# Reshaping a nanobody against a Calditrichaceae beta-helix protein

The surface this nanobody covers is a run of strands and adjoining loops on a right-handed beta helix domain-containing protein from Calditrichaceae. It mixes exposed methionines and aromatic rings with acidic side chains, a threonine and a lysine. Every structure and binding change described here is computed rather than measured.

Target sequence: MKKQFYALIAGICFFTGLLSAETLQQAYQEALPGLGYDRLICLTPGEIYTGGLAIANEKIGIKGQGAILDLQGGMISATGSAVIDLDGCVVINGSRGLNLEGKAHSLVTHCTFYGNQYGIYAFTIGIVEVMNTILANNTTYGFACDENTTCILHYLDAYQNPGGNYMAWCES

Starting nanobody: QVQLVESGGALVQPGGSLRLSCAASGFTISDMSSRWYRQAPGKEREWVAGMSAFNGVPSYEDSVKGRFTISRDDARNTVYLQMNSLKPEDTAVYYCNVYDDRSYWGQGTQVTVSS

Numbering is sequential along each chain, with no antibody scheme applied. At the outset, binder Ser33, Ser52 and Tyr99, one from each CDR, all hydrogen-bond to target Glu101. Around them, binder Arg35, Arg45 and Asp62 form salt bridges with target Asp146, Glu147 and Lys103, respectively. Each variant is built on the best design so far, called the template.

## R35E and S59Y

Binder Arg35, in CDR1, pairs with target Asp146, while Ser59, in CDR2, only grazes target Gly80 and Gly102. Swapping them for glutamate and tyrosine gives a loss in predicted affinity.

The variant has no reliable pose to inspect. Putting an acid opposite Asp146 is a plausible cause, though the bulky tyrosine could contribute too.

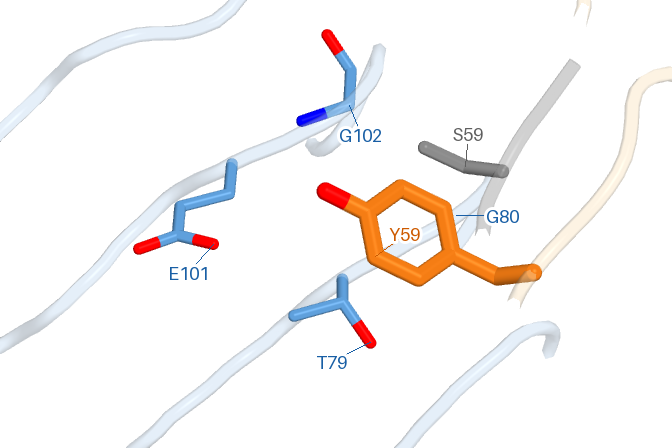
S59Y beside target Thr79, Gly80, Glu101 and Gly102, with the old side chain gray, the new one orange and target residues blue. In every panel, a dashed line is a polar contact in that particular model; the text goes by what most predictions agree on, which may be fewer bonds.

## S103E

Binder Ser103, in CDR3, makes no lasting contact with the target. With glutamate in its place, modelled binding is weaker than for the template.

No dependable pose emerges, and there is no serine contact whose loss would explain the result. Extra negative charge may be unwelcome near an acidic surface.

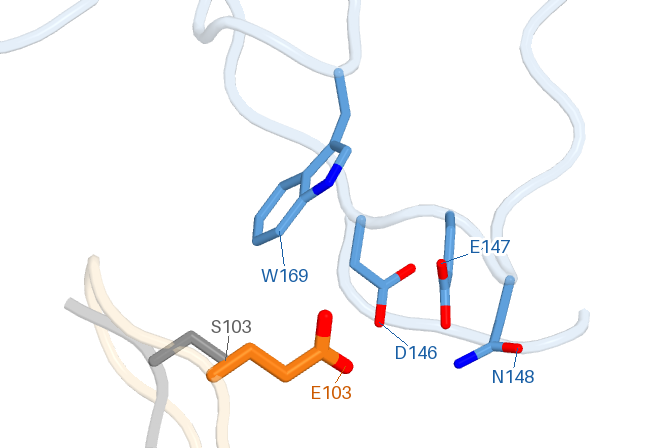
S103E with target Asp146, Glu147, Asn148 and Trp169.

## R35I and D100M

This variant puts hydrophobic side chains at binder Arg35, the partner of target Asp146, and at CDR3 Asp100, which has a backbone hydrogen bond with target Tyr121. Binding drops in the model.

The new contacts are uncertain. Isoleucine cannot form the salt bridge, which is a likely cost, but its effect cannot be separated from the methionine's.

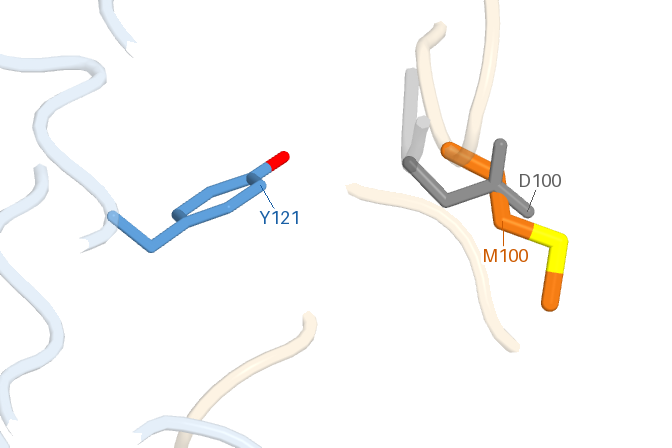
D100M near target Tyr121, laid onto the template's pose.

## S52T and S59L

In CDR2, Ser52 rests against target Thr79 and hydrogen-bonds to Glu101, while Ser59 skims target Gly80 and Gly102. With threonine and leucine there, the predicted association seems to deteriorate.

The binder cannot be placed with confidence. Both swaps add bulk, so this stretch may lie too close to the target to accept it.

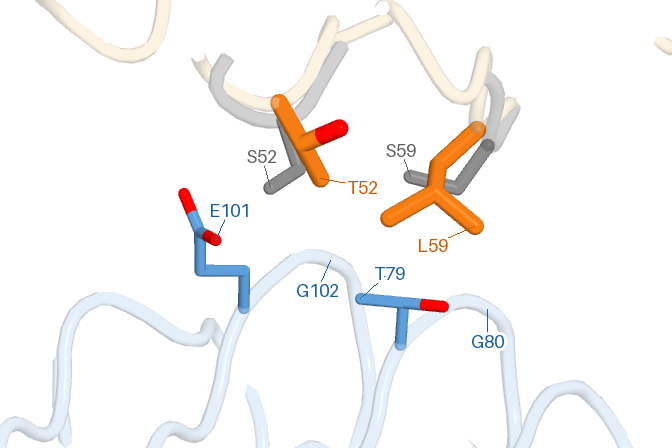
S52T and S59L on the template's pose, with target Thr79, Gly80, Glu101 and Gly102.

## F54M

Binder Phe54, in CDR2, leans on target Met75, a strand residue. Swapping it for methionine is predicted to hinder binding.

Without a trustworthy pose, the reason is a guess. Methionine is still hydrophobic, but its flexible, unbranched chain may cost more to hold in place.

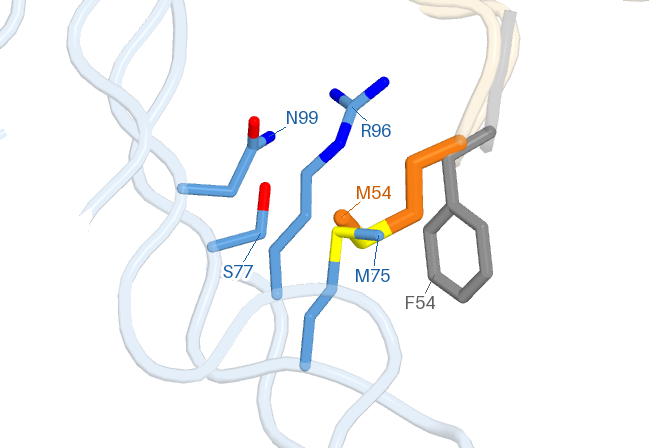
F54M on the template's pose, beside target Met75, Ser77, Arg96 and Asn99.

## S33T

Binder Ser33 supplies CDR1's hydrogen bond to target Glu101. The threonine variant loses predicted affinity.

Its pose is unresolved. The hydroxyl is retained, so the added methyl perhaps crowds the site or turns that hydroxyl away from the carboxylate.

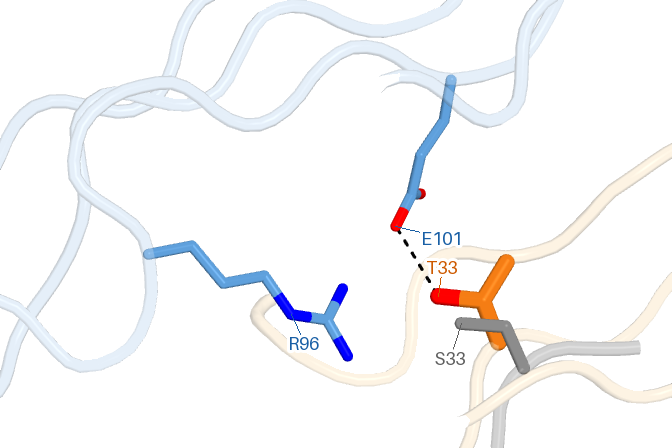
S33T with target Arg96 and Glu101.

## N55D

Binder Asn55, in CDR2, just brushes target Ala54 and Thr79. With aspartate in place, computed binding is much stronger than for the template.

Asp55 now sits against Thr79 and hydrogen-bonds to it. The two side chains are nearly the same size, so the gain probably reflects the carboxylate being a better acceptor for the threonine hydroxyl. This variant becomes the template.

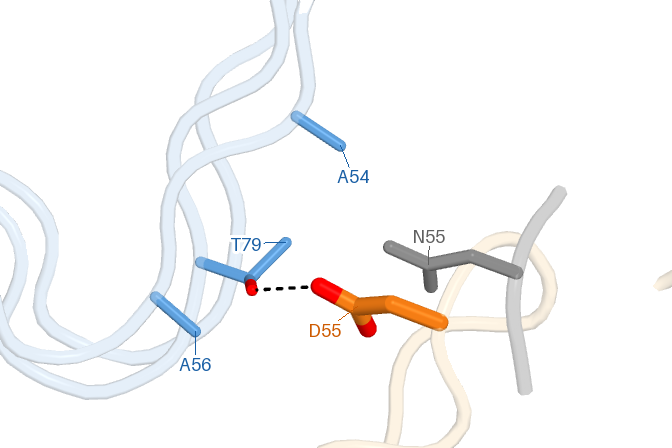
N55D with target Ala54, Ala56 and Thr79.

## S59A

In the new template, binder Ser59 lies against target Gly80 and Lys103. When it becomes alanine, modelled binding rises.

Ala59 touches the same two residues, so the contacts alone do not explain the gain. A small apolar group may fit here without the cost of stripping water from a hydroxyl. S59A is carried forward with N55D.

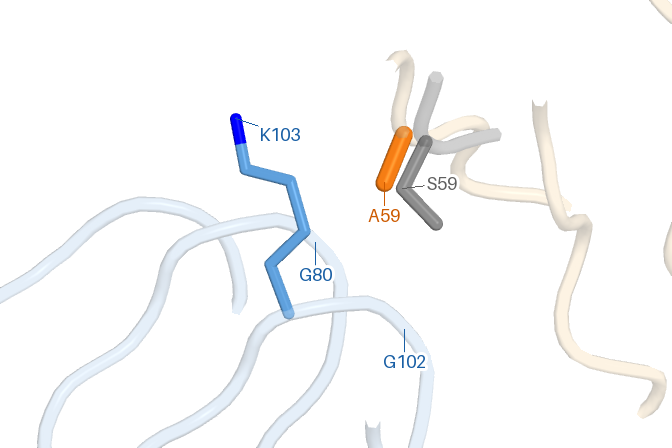
S59A with target Gly80, Gly102 and Lys103.

## R35T and S52Y

Binder Arg35 bridges to target Asp146, and Ser52 touches target Thr79 while hydrogen-bonding to Glu101. With threonine and tyrosine in their places, the computed association seems to deteriorate sharply.

Thr35 makes no lasting contact, and Tyr52 lies on Thr79 and Glu101 without the hydrogen bond. The binder shifts: its Tyr37 leaves target Asn148 for Ile125, and its Asp55 loses the hydrogen bond to Thr79. New contacts, from binder Arg45 to Asn148 and binder Trp47 to Gly80, apparently cannot make up for the disrupted polar network.

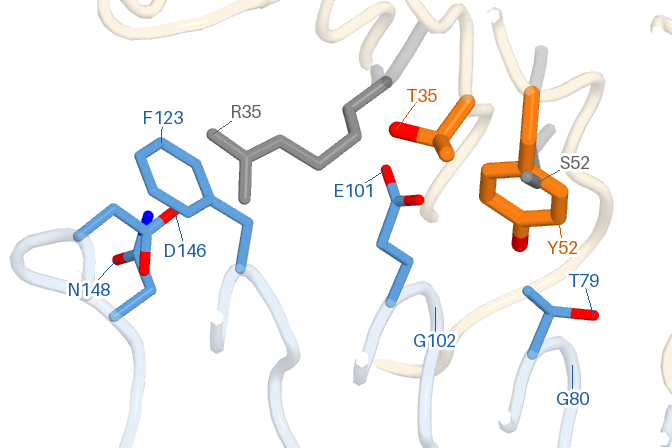
R35T and S52Y amid target Thr79, Glu101, Phe123, Asp146 and Asn148.

## S103E alongside Asp55 and Ala59

Binder Ser103 still has no steady partner on the target. On this template, glutamate is predicted to hinder binding severely.

Again there is no reliable pose. The swap has now cost binding in two backgrounds, though longer-range repulsion or a disturbed CDR3 remain conjectures.

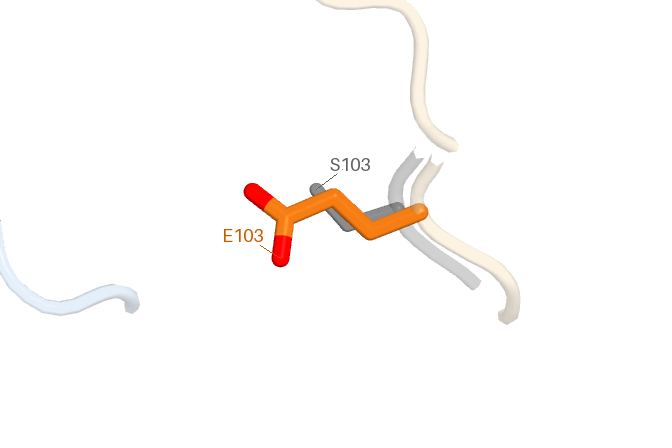
S103E on the template's pose, with no target residue close enough to draw.

## Y99F

Binder Tyr99, in CDR3, hydrogen-bonds to target Glu101 and sets its ring against Phe123. The phenylalanine variant shows a loss of predicted affinity.

The ring contact survives and the hydrogen bond disappears. Since only the hydroxyl is removed, this is fairly direct evidence that the bond to Glu101 matters.

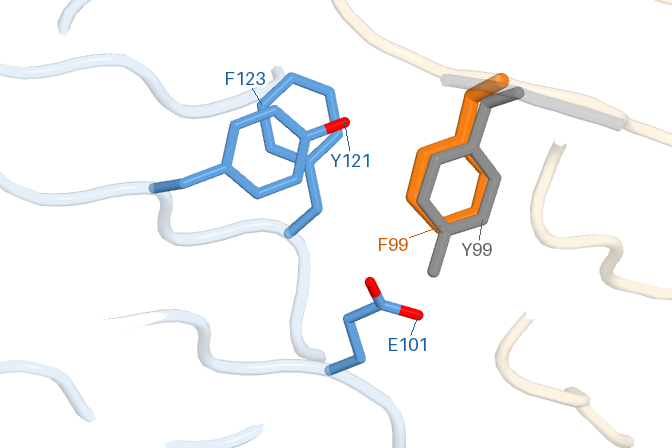
Y99F with target Glu101, Tyr121 and Phe123.

## F54L and D101P

Binder Phe54 contacts target Met75, while binder Asp101, in CDR3, touches and hydrogen-bonds to target Tyr118. With leucine and proline in place, predicted binding is stronger than for the template.

Leu54 keeps the Met75 contact, and Pro101 trades Tyr118 for target Tyr121, Phe123 and Met167. Elsewhere, binder Ala59 gains target Gly102, binder Ser52 comes off Thr79, and binder Asp100 loses its backbone bond with Tyr121. Seating the proline ring on a hydrophobic patch is an attractive explanation, but this variant cannot divide the credit. Both swaps enter the template.

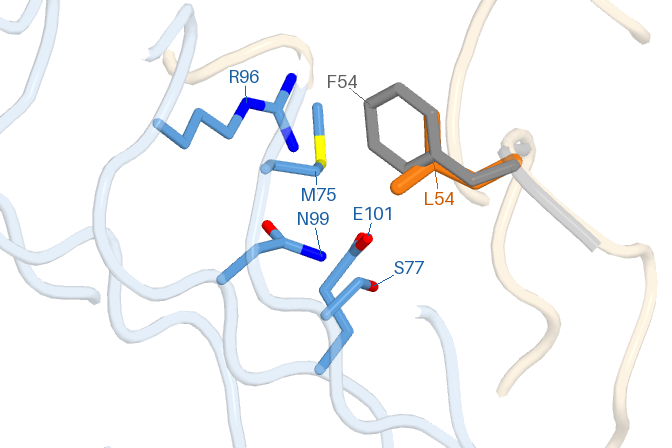
F54L with target Met75, Ser77, Arg96, Asn99 and Glu101.

## Y99F and P101D

Binder Tyr99 engages target Glu101 and Phe123, and Pro101 covers target Tyr121, Phe123 and Met167. With the first changed to phenylalanine and the second returned to aspartate, binding drops steeply in the model.

Phe99 keeps only Phe123, and Asp101 goes back to Tyr118. The earlier Ser52 and Asp100 contacts return, Ala59 loses Gly102, and binder Lys65 comes close to the like-charged target Lys103. The fall is larger than for Y99F alone on the previous template, which suggests that the proline contributes.

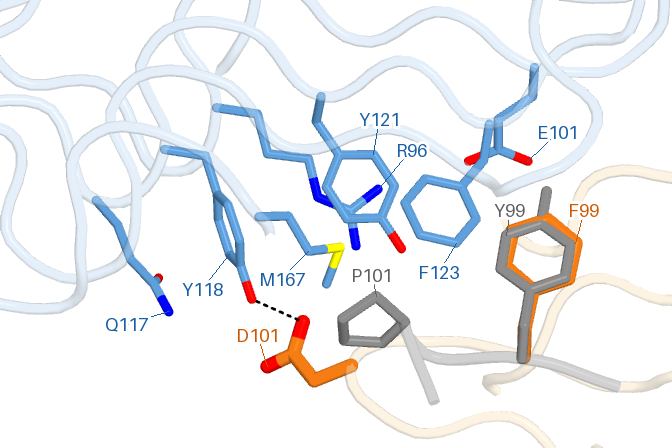
Y99F and P101D with target Glu101, Tyr118, Tyr121, Phe123 and Met167.

## S52H and Y99I

Binder Ser52 and Tyr99 both hydrogen-bond to target Glu101, and the tyrosine also presses against that residue and Phe123. With histidine and isoleucine there, the modelled association seems to deteriorate badly.

No convincing pose is found. Replacing two of Glu101's three hydroxyl partners probably dismantles the centre of the interface.

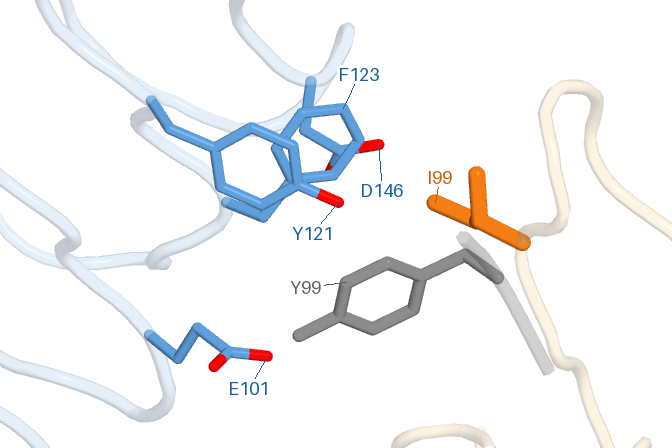
Y99I on the template's pose, with target Glu101, Tyr121, Phe123 and Asp146.

## R35Y and D55S

Binder Arg35 holds target Asp146, and binder Asp55 holds target Thr79. Swapping them for tyrosine and serine is expected to hinder binding greatly.

The resulting geometry is uncertain. Tyrosine lacks the charge for a salt bridge and serine may be too short to reach Thr79, so either could be responsible.

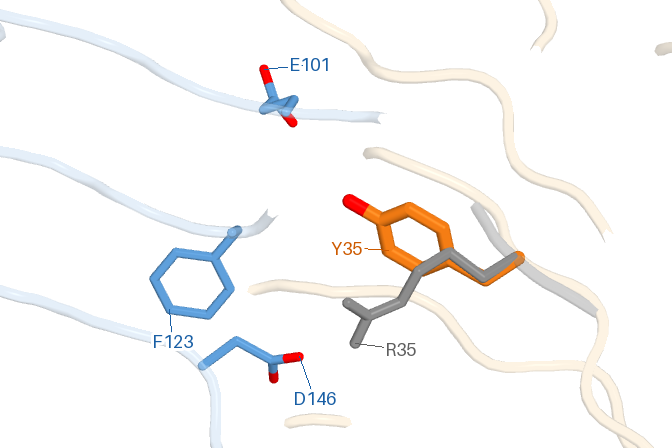
R35Y on the template's pose, with target Glu101, Phe123 and Asp146.

## P101M

Binder Pro101 nestles against target Tyr121, Phe123 and Met167. The methionine variant suffers a large loss in predicted affinity.

It yields no dependable pose. Hydrophobicity alone appears insufficient here, and proline's compact shape or its restraint of the CDR3 backbone may be what counts.

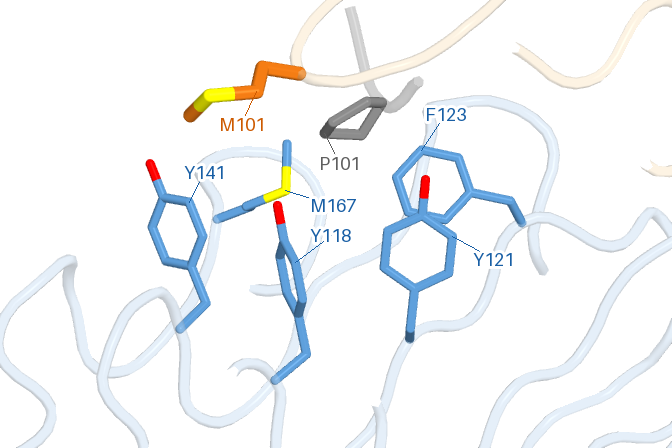
P101M with target Tyr118, Tyr121, Phe123, Tyr141 and Met167.

## The design with F54L, N55D, S59A and D101P

The best design overall carries these four swaps. Its interface is confidently modelled, and its predicted binding is far better than the starting nanobody's.

Final sequence: QVQLVESGGALVQPGGSLRLSCAASGFTISDMSSRWYRQAPGKEREWVAGMSALDGVPAYEDSVKGRFTISRDDARNTVYLQMNSLKPEDTAVYYCNVYDPRSYWGQGTQVTVSS

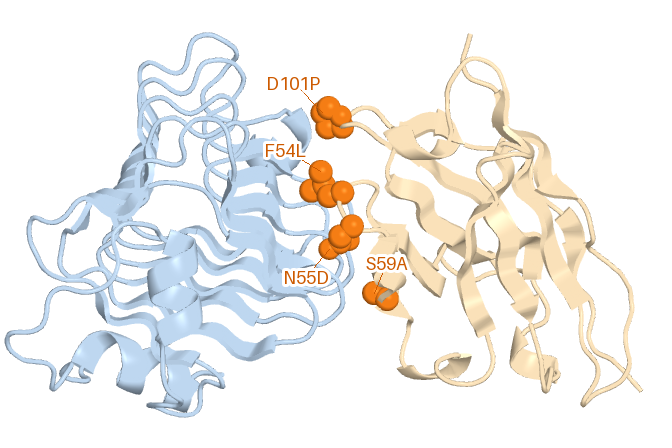
The whole final complex, with the target pale blue, the binder pale orange and the side chains changed from the start as orange spheres.

## What this target wants from a binder

The predictions favor three hydroxyls around target Glu101, supplied by binder Ser33, Ser52 and Tyr99. They also favor keeping Arg35 opposite target Asp146, although it is only ever replaced alongside another swap. The framework adds contacts that no variant tests: binder Tyr37 with Asn148, Trp47 with Lys103 and Ile125, and Tyr60 and Asp62 with Lys103.

Around that core, the preferred binder has aspartate at 55 to hydrogen-bond with target Thr79, a small alanine at 59 against the glycine-bearing loops, and proline at 101 on target Tyr121, Phe123 and Met167. Leucine or phenylalanine at 54 covers target Met75.

The predictions argue against methionine at binder positions 54 and 101, glutamate at 103, and even the conservative swaps S33T and Y99F. Added bulk at 52 or 59 also looks unfavorable, though that evidence comes only from paired swaps.